A tyrosine near the end of a target helix was the hub of this binding site. The target was a CdiI immunity protein domain-containing protein from Bacillaceae, and the binder was an 82-residue minibinder.

Target sequence: MARVEERFKTLRYFVDGYYNQSIDDDEFDDRVRDFRDYEPECLVNALRRELADLRTVIAQADRETFKKVEVFLHDNRLRYIEFEDGEAFIERVLCILDETSS

Starting binder sequence: SSKRELAAYRLYYPMFYRVGFSPEEAAEAAKEAADFFKEQKAKGLEGEELKRVSMEYLKEKLGIEDPEEVAKSLIKIYNQIQ

Co-folded model of the target and the binder:
Amino acid sequence: MARVEERFKTLRYFVDGYYNQSIDDDEFDDRVRDFRDYEPECLVNALRRELADLRTVIAQADRETFKKVEVFLHDNRLRYIEFEDGEAFIERVLCILDETSS
Amino acid sequence: SSKRELAAYRLYYPMFYRVGFSPEEAAEAAKEAADFFKEQKAKGLEGEELKRVSMEYLKEKLGIEDPEEVAKSLIKIYNQIQ
């Protein structure tokens, strides 16, 4: 299995640059839209792929790998994501990435 | 307004983090970039001239060796917050 640092590097970048600066849920959605709107399409597509990979980790009930990813994503642990909340996080980001821009 | 200024800073910051700046460096670079683009607007620069000057700034002042994608992202942000 590839190292989590390689598998989830774009997700880490999204979290560090966009998610960790959000204060509430409304700001979170807008920050996902900012990523979608201002990052190169190759990074948007990479984020989609990495979220699908994480969804597979969750579907396999691989709590050990999920924990490694969560630790990798949050150096200071301000936005810890429980295993049970992982699917909702993924679905929310993917939902926004798949919106038709207005 | 404060909303426009906040949007500029929050949108520029990830672009510098993407190219390897630490959080502190990215925050400072975002602030400097806001001043840089304000100055270029005052000079009337736009289009390909703005892109060229922005790439030179990113490379020479901020040390970003391959600045083209960052420059495009920053200019897109700048154009939309005007």
């Amino acid at each position: 299995m590839a190292r989590v640092e390689e598998r989830f590097k774009t997700l880490r970048y999204f979290v560090d640059g966009y998610y960790n600066q959000s204060i509430d849920d409304d700001e979170f959605d807008d920050r996902v839209r900012d990523f979608r709107d201002y990052e190169p399409e190759c990074l948007v597509n990479a984020l989609r792929r990495e979220l699908a990979d994480l969804r597979t980790v969750i579907a396999q009930a691989d709590r050990e790998t999920f924990k490694k990813v969560e630790v990798f994503l949050h150096d200071n642990r301000l936005r810890y994501i429980e295993f049970e909340d992982g699917e909702a996080f993924i679905e929310r980001v993917l939902c926004i990435l798949d919106e038709t821009s207005s | 307004s404060s909303k426009r200024e906040l949007a500029a800073y929050r949108l520029y910051y990830p672009m510098f983090y993407r190219v390897g700046f630490s959080p502190e460096e990215a925050a400072e670079a975002a602030k400097e970039a806001a001043d840089f683009f304000k100055e270029q607007k005052a000079k009337g620069l736009e289009g390909e001239e703005l892109k060229r000057v922005s790439m030179e700034y990113l490379k020479e002042k901020l040390g970003i060796e391959d600045p083209e994608e960052v420059a495009k992202s920053l200019i897109k942000i700048y154009n939309q917050i005007q």

That tyrosine, Tyr38, lay against the binder's helices 1 and 4. Helix 1 also reached a second patch around the target's Tyr13, Gly17 and Tyr18. Every structure here, and every gain or loss in binding, was computed rather than measured. Each design was built on the current lead, initially the starting binder.

## Design 1: position 73

The first mutation was serine 73 to leucine, in binder helix 4. The serine hydrogen-bonded to the backbone of target Tyr38. Relative to the current lead, leucine weakened the predicted association, and no reliable bound structure emerged. Leucine is larger and has no hydroxyl, so it probably fitted poorly against a polar backbone.

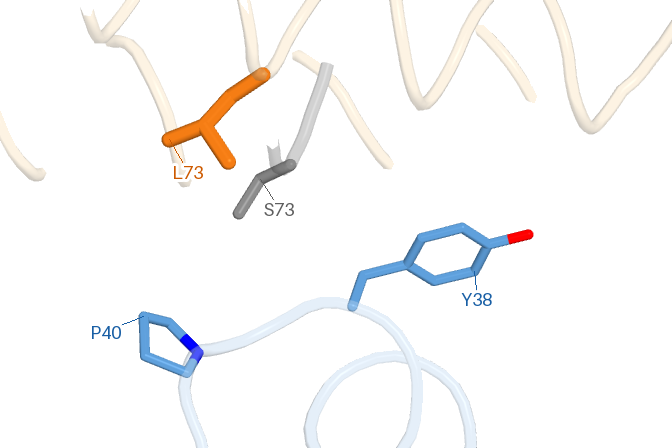
Serine 73 to leucine near target Tyr38 and Pro40, with the old side chain gray, the new one orange and target residues blue. Here and below, any dashes link polar atoms that lie close in one sampled model; the description keeps to bonds found in a majority of the models.

## Design 2: position 18

In helix 1, binder Arg18 packed against target Tyr13 and Pro40 and formed a salt bridge with Glu39. Changing arginine 18 to phenylalanine likely made a poorer binder than the current lead. Its placement was uncertain, but a neutral ring cannot replace a salt bridge, which may explain the drop.

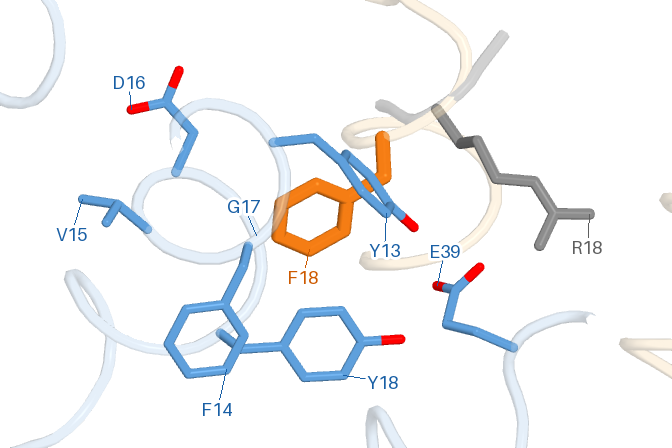
Arginine 18 to phenylalanine, overlaid on the lead's pose, near target Tyr13, Tyr18 and Glu39.

## Design 3: position 76

Next came lysine 76 to phenylalanine, in helix 4. The lysine lay against target Tyr38 and hydrogen-bonded to the backbone of Asp37. The variant's predicted affinity sank below the lead's, and its binding geometry was unresolved. Aromatic rings can stack with tyrosine, but this spot may have suited a slim, flexible, positive side chain better.

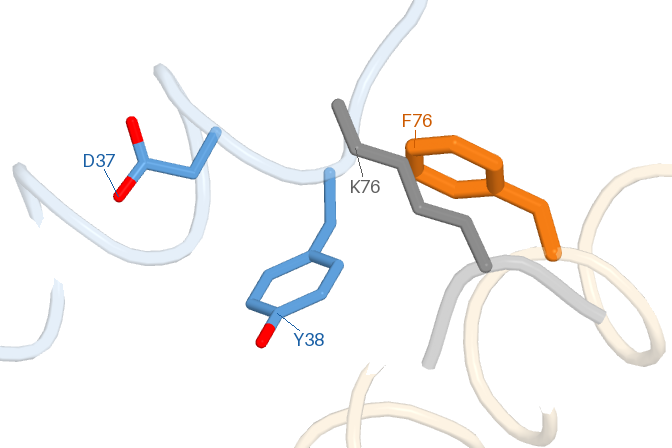
Lysine 76 to phenylalanine beside target Asp37 and Tyr38.

## Design 4: position 77

The neighboring binder residue, Ile77, also packed against target Tyr38. Our model estimated that isoleucine 77 to arginine diminished binding. It offered no dependable complex, though a long, charged side chain plausibly disturbed a compact hydrophobic contact.

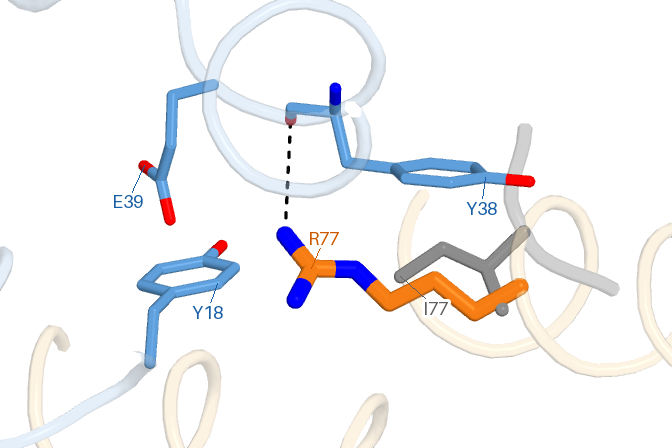
Isoleucine 77 to arginine with target Tyr18, Tyr38 and Glu39.

## Design 5: position 14

Binder Pro14, in helix 1, rested on target Gly17 and Tyr18 and made a backbone hydrogen bond to Tyr13. For proline 14 to tyrosine, the prediction was that binding went down, with the pose left in doubt. Glycine lets a partner approach closely, and a large ring probably could not reproduce proline's fit there.

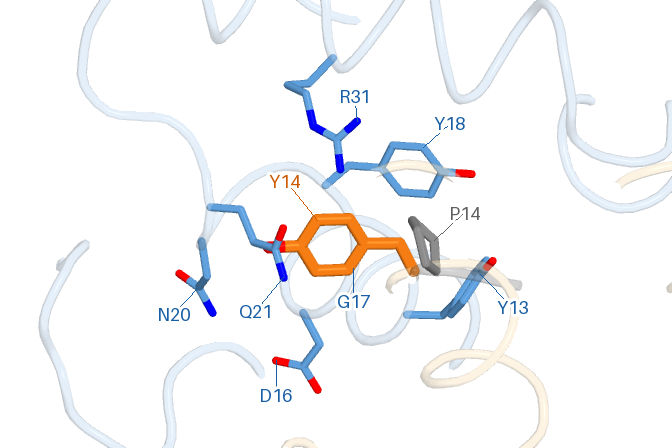
Proline 14 to tyrosine, overlaid on the lead's pose, near target Tyr13, Gly17 and Tyr18.

## Design 6: position 13

The binder had its own Tyr13, in helix 1, which only grazed target Asp16, Gly17 and Gln21. Mutating tyrosine 13 to asparagine weakened the modelled association relative to the lead and left no convincing arrangement. Such light contacts did not explain the loss. The ring may have supported the binder's fold, or asparagine may have destabilized the helix.

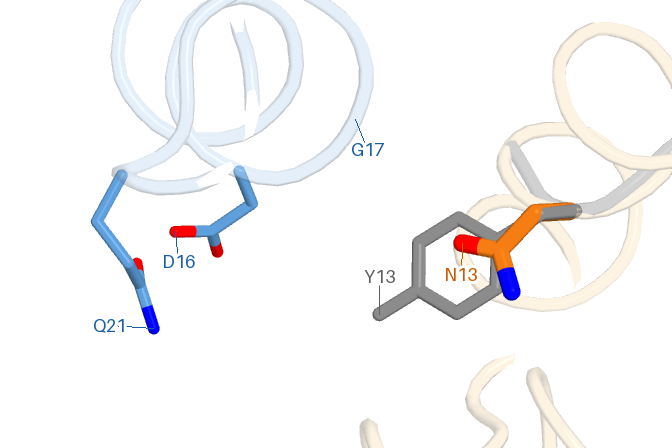
Binder tyrosine 13 to asparagine near target Asp16, Gly17 and Gln21.

## Design 7: position 73

Serine 73 to asparagine replaced the hydroxyl that bonded to the target's Tyr38 backbone with an amide. This was likely a poorer binder than the lead, and its contacts could not be trusted. Since asparagine can also form hydrogen bonds, polarity alone seemed insufficient, and serine's size and reach probably mattered.

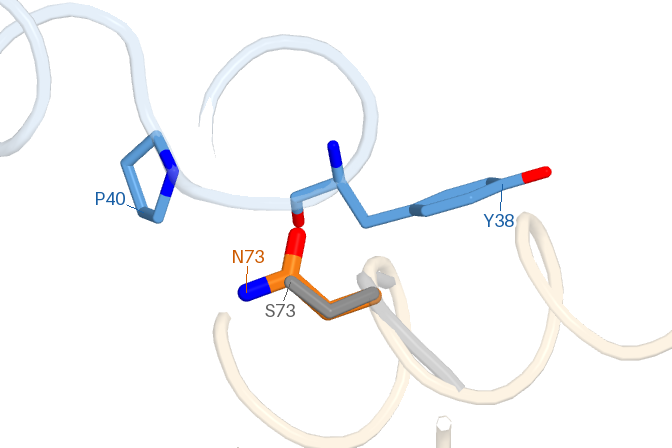
Serine 73 to asparagine, overlaid on the lead's pose, beside target Tyr38 and Pro40.

## Design 8: position 18

Arginine 18 to histidine changed the binder residue that paired with target Glu39 and lay against Tyr13 and Pro40. Affinity probably fell below the lead's, and the binder could not be placed with confidence. Histidine is shorter and mostly uncharged at neutral pH, so, like phenylalanine, it presumably lacked the necessary reach and charge.

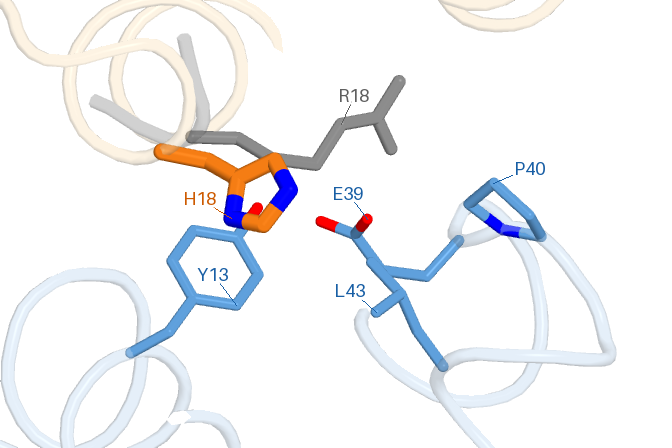
Arginine 18 to histidine, overlaid on the lead's pose, with target Tyr13, Glu39, Pro40 and Leu43.

## Design 9: positions 10 and 14

This design combined arginine 10 to serine with proline 14 to threonine, both in helix 1. Arg10 formed a salt bridge with target Glu27 and met Arg31 through packing and a backbone hydrogen bond, bringing like charges close. Pro14 sat against target Tyr13, Gly17 and Tyr18.

The model estimated that the pair diminished binding, and gave no firm structure. Losing either the salt bridge or proline's shape could have been responsible, but the effects could not be separated.

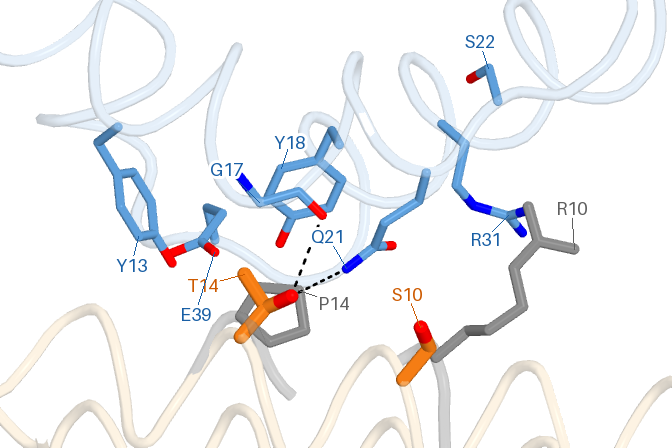
Arginine 10 to serine and proline 14 to threonine, with target Tyr13, Gly17, Tyr18 and Arg31.

## Design 10: position 76

Lysine 76 to tryptophan put a double ring where the binder touched target Tyr38 and the Asp37 backbone. The computed call was that binding was down. The complex was poorly defined, but as with phenylalanine, added bulk or lost charge was a plausible cause.

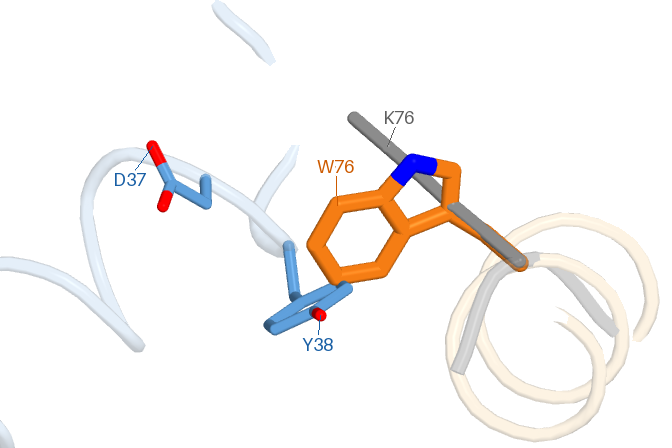
Lysine 76 to tryptophan, overlaid on the lead's pose, beside target Asp37 and Tyr38.

## Design 11: positions 10 and 55

Arginine 10 to lysine was paired with methionine 55 to leucine. Arg10 bridged to target Glu27 while pressing against Arg31, whereas Met55, in helix 3, had no persistent target contact. Together the mutations strengthened the predicted association, and both were carried forward in the new lead.

Lys10 kept the salt bridge and the backbone hydrogen bond, but no longer packed on target Arg31 or held its charge close to it. Leu55 stayed out of the interface. Reduced repulsion was a reasonable explanation, although leucine might have helped the fold, and neither mutation was tested alone.

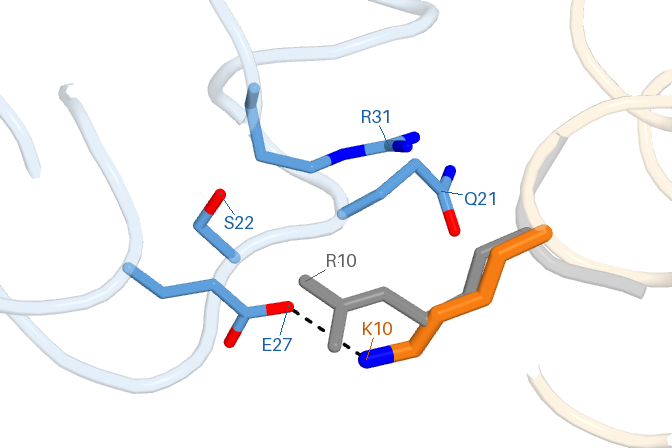
Arginine 10 to lysine with target Gln21, Ser22, Glu27 and Arg31.

## Design 12: position 14

In the current lead, binder Pro14 packed against target Tyr13, Gly17 and Tyr18 and retained its backbone hydrogen bond. Proline 14 to lysine likely gave a far poorer binder, with no credible docking arrangement. A long, charged chain seemed ill suited to this close-fitting patch.

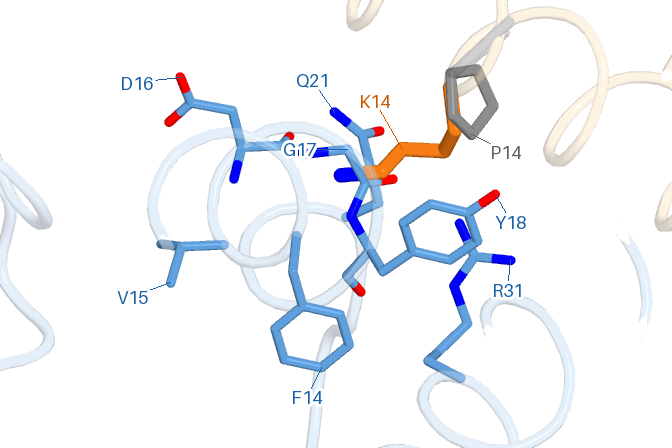
Proline 14 to lysine, overlaid on the lead's pose, near target Asp16, Gly17, Tyr18 and Arg31.

## Design 13: position 14

Proline 14 to glycine removed the binder side chain from that same patch of target Tyr13, Gly17 and Tyr18. Predicted affinity sank far below the lead's, and the pose was again unreliable. Crowding could not account for this result. With larger and smaller replacements both failing, proline's particular shape or rigidity appeared to matter.

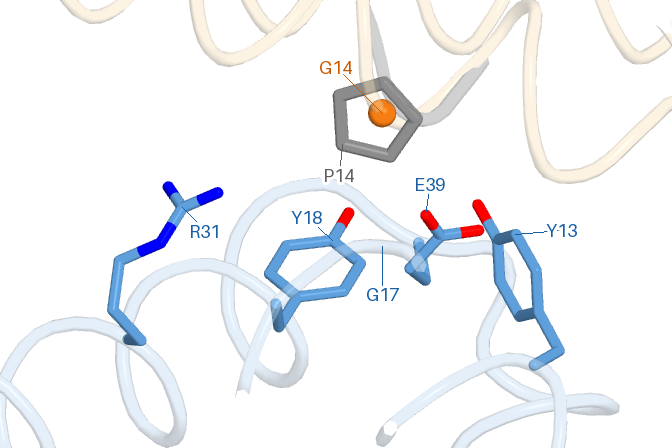
Proline 14 to glycine, overlaid on the lead's pose, near target Tyr13, Gly17 and Tyr18.

## Design 14: position 80

Binder Gln80, in helix 4, both packed against target Tyr38 and hydrogen-bonded to it. Our model estimated that glutamine 80 to asparagine boosted binding, so the mutation joined the lead.

Asn80 kept both interactions, while binder Met15 lost its packing against target Glu39. The contacts therefore did not explain the gain. Perhaps the shorter side chain held the same amide in place with less flexibility to give up on binding.

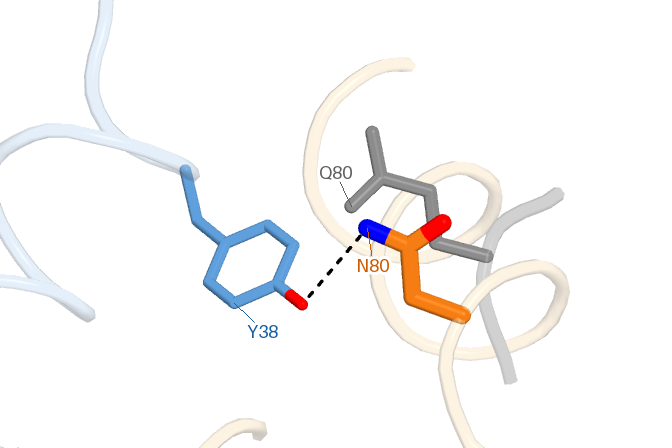
Glutamine 80 to asparagine beside target Tyr38.

## Design 15: positions 69 and 76

Glutamate 69 to lysine and lysine 76 to arginine were made together in helix 4. Glu69 only brushed target Pro40, while Lys76 contacted Tyr38 and the Asp37 backbone. Here the prediction was that binding dropped sharply, and no trustworthy complex was found. Arginine's broader tip may have fitted badly, or the charge reversal may have unsettled the binder. Neither could be singled out.

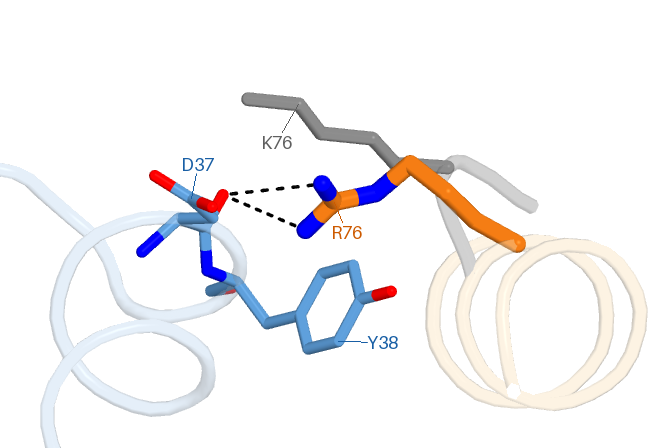
Lysine 76 to arginine beside target Asp37 and Tyr38.

## Design 16: position 77

Isoleucine 77 to arginine was tried again, now in the updated lead, where the isoleucine still lay against target Tyr38. It greatly weakened the predicted association and left the binder's position unclear. Seeing a loss in both backgrounds supported the inference that this contact needed a nonpolar side chain.

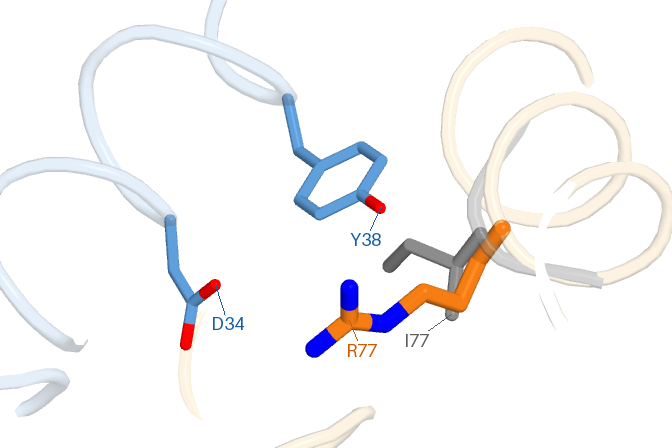
Isoleucine 77 to arginine, overlaid on the lead's pose, with target Asp34 and Tyr38.

## Design 17: position 73

Serine 73 to valine put a small, branched side chain at the binder's hydrogen bond to the target's Tyr38 backbone. The result was likely a much poorer binder than the lead, without a well-supported structure. Even modest extra bulk, with no hydroxyl, seemed poorly tolerated.

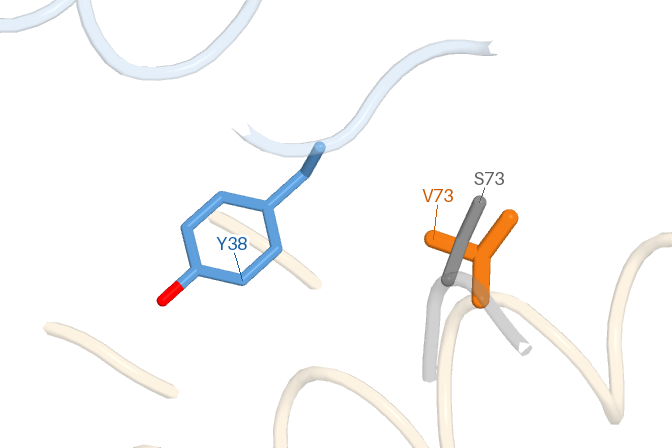
Serine 73 to valine beside target Tyr38.

## Design 18: position 73

Serine 73 to methionine introduced a long, flexible chain at the same contact with target Tyr38. Affinity probably fell far below the lead's, and the binding mode was indeterminate. Flexibility apparently could not compensate. Every replacement tried here was larger than serine and lacked its hydroxyl, so either property could have been decisive.

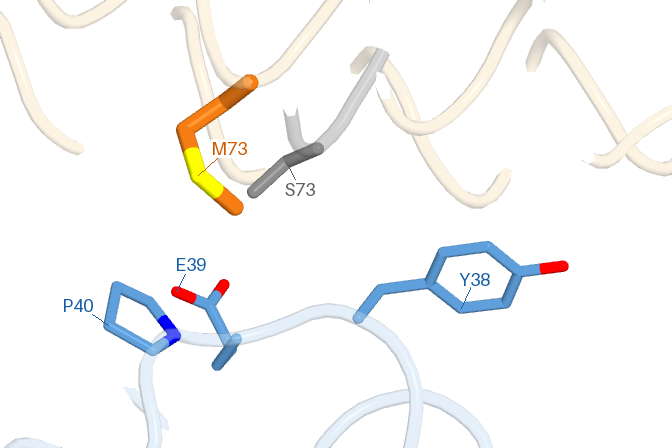
Serine 73 to methionine with target Tyr38, Glu39 and Pro40.

## Design 19: position 11

Binder Leu11, in helix 1, packed against target Asp34 and Tyr38. The model estimated that leucine 11 to alanine boosted binding, and this design became the lead.

Ala11 still touched Tyr38 but no longer met Asp34. Binder Ile81 gained packing on Tyr38, and Met15 regained it on Glu39. Meanwhile, binder Arg18 lost a contact with target Leu43, and Lys76 lost its hydrogen bond to the Asp37 backbone. Trimming leucine may have relieved an awkward meeting of hydrophobic and acidic groups and let the helices settle differently around Tyr38.

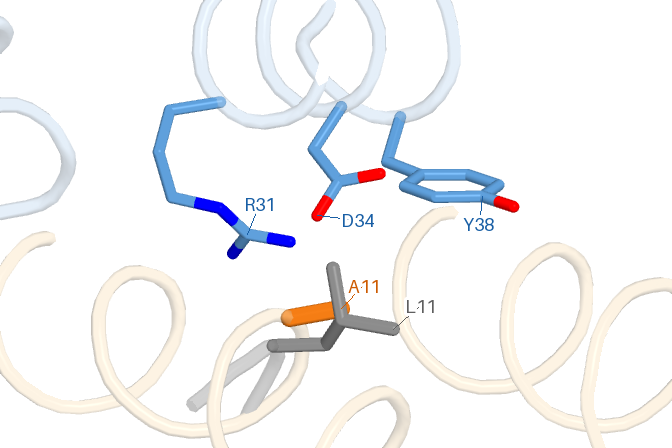
Leucine 11 to alanine with target Arg31, Asp34 and Tyr38.

## What the target wanted

Design 19 was the best overall, carrying arginine 10 to lysine, leucine 11 to alanine, methionine 55 to leucine and glutamine 80 to asparagine. It was predicted to bind far better than the starting binder, with a confidently modelled interface.

Final binder sequence: SSKRELAAYKAYYPMFYRVGFSPEEAAEAAKEAADFFKEQKAKGLEGEELKRVSLEYLKEKLGIEDPEEVAKSLIKIYNNIQ

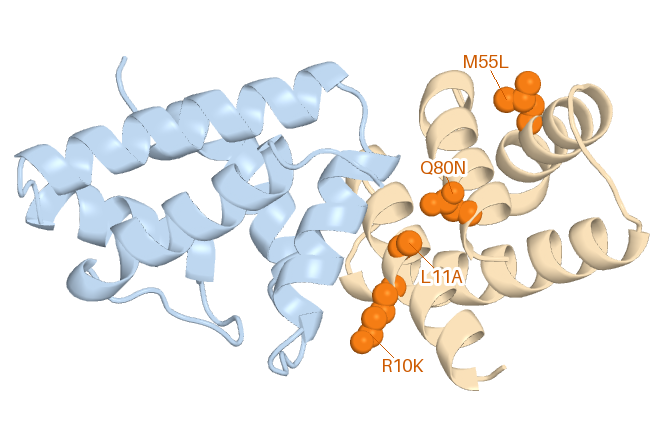
The final complex, with the target pale blue, the binder pale orange and side chains that differ from the start as orange spheres.

The predictions favored a close fit around target Tyr38. On the binder, that meant a small residue at 11, hydrophobic packing from Met15, Ile77 and Ile81, serine at 73 for the backbone hydrogen bond, and a short amide at 80. Lysine was preferred at 76, although its hydrogen bond appeared dispensable.

Along helix 1, they favored proline at 14 against target Gly17 and Tyr18, arginine at 18 for Glu39, and a positive charge at 10 for Glu27, probably lysine given the nearby Arg31. Binder Tyr13 was worth keeping despite its light contacts. Binder Tyr17 packed on target Tyr13 and Asp16 and hydrogen-bonded to the latter, but it was never varied, nor were Met15 and Ile81.

The predictions argued against enlarging binder Ser73, replacing Pro14, putting rings at 18 or 76, and putting arginine at 77. Every predicted gain came from a design that shortened an interface side chain while keeping its general chemistry.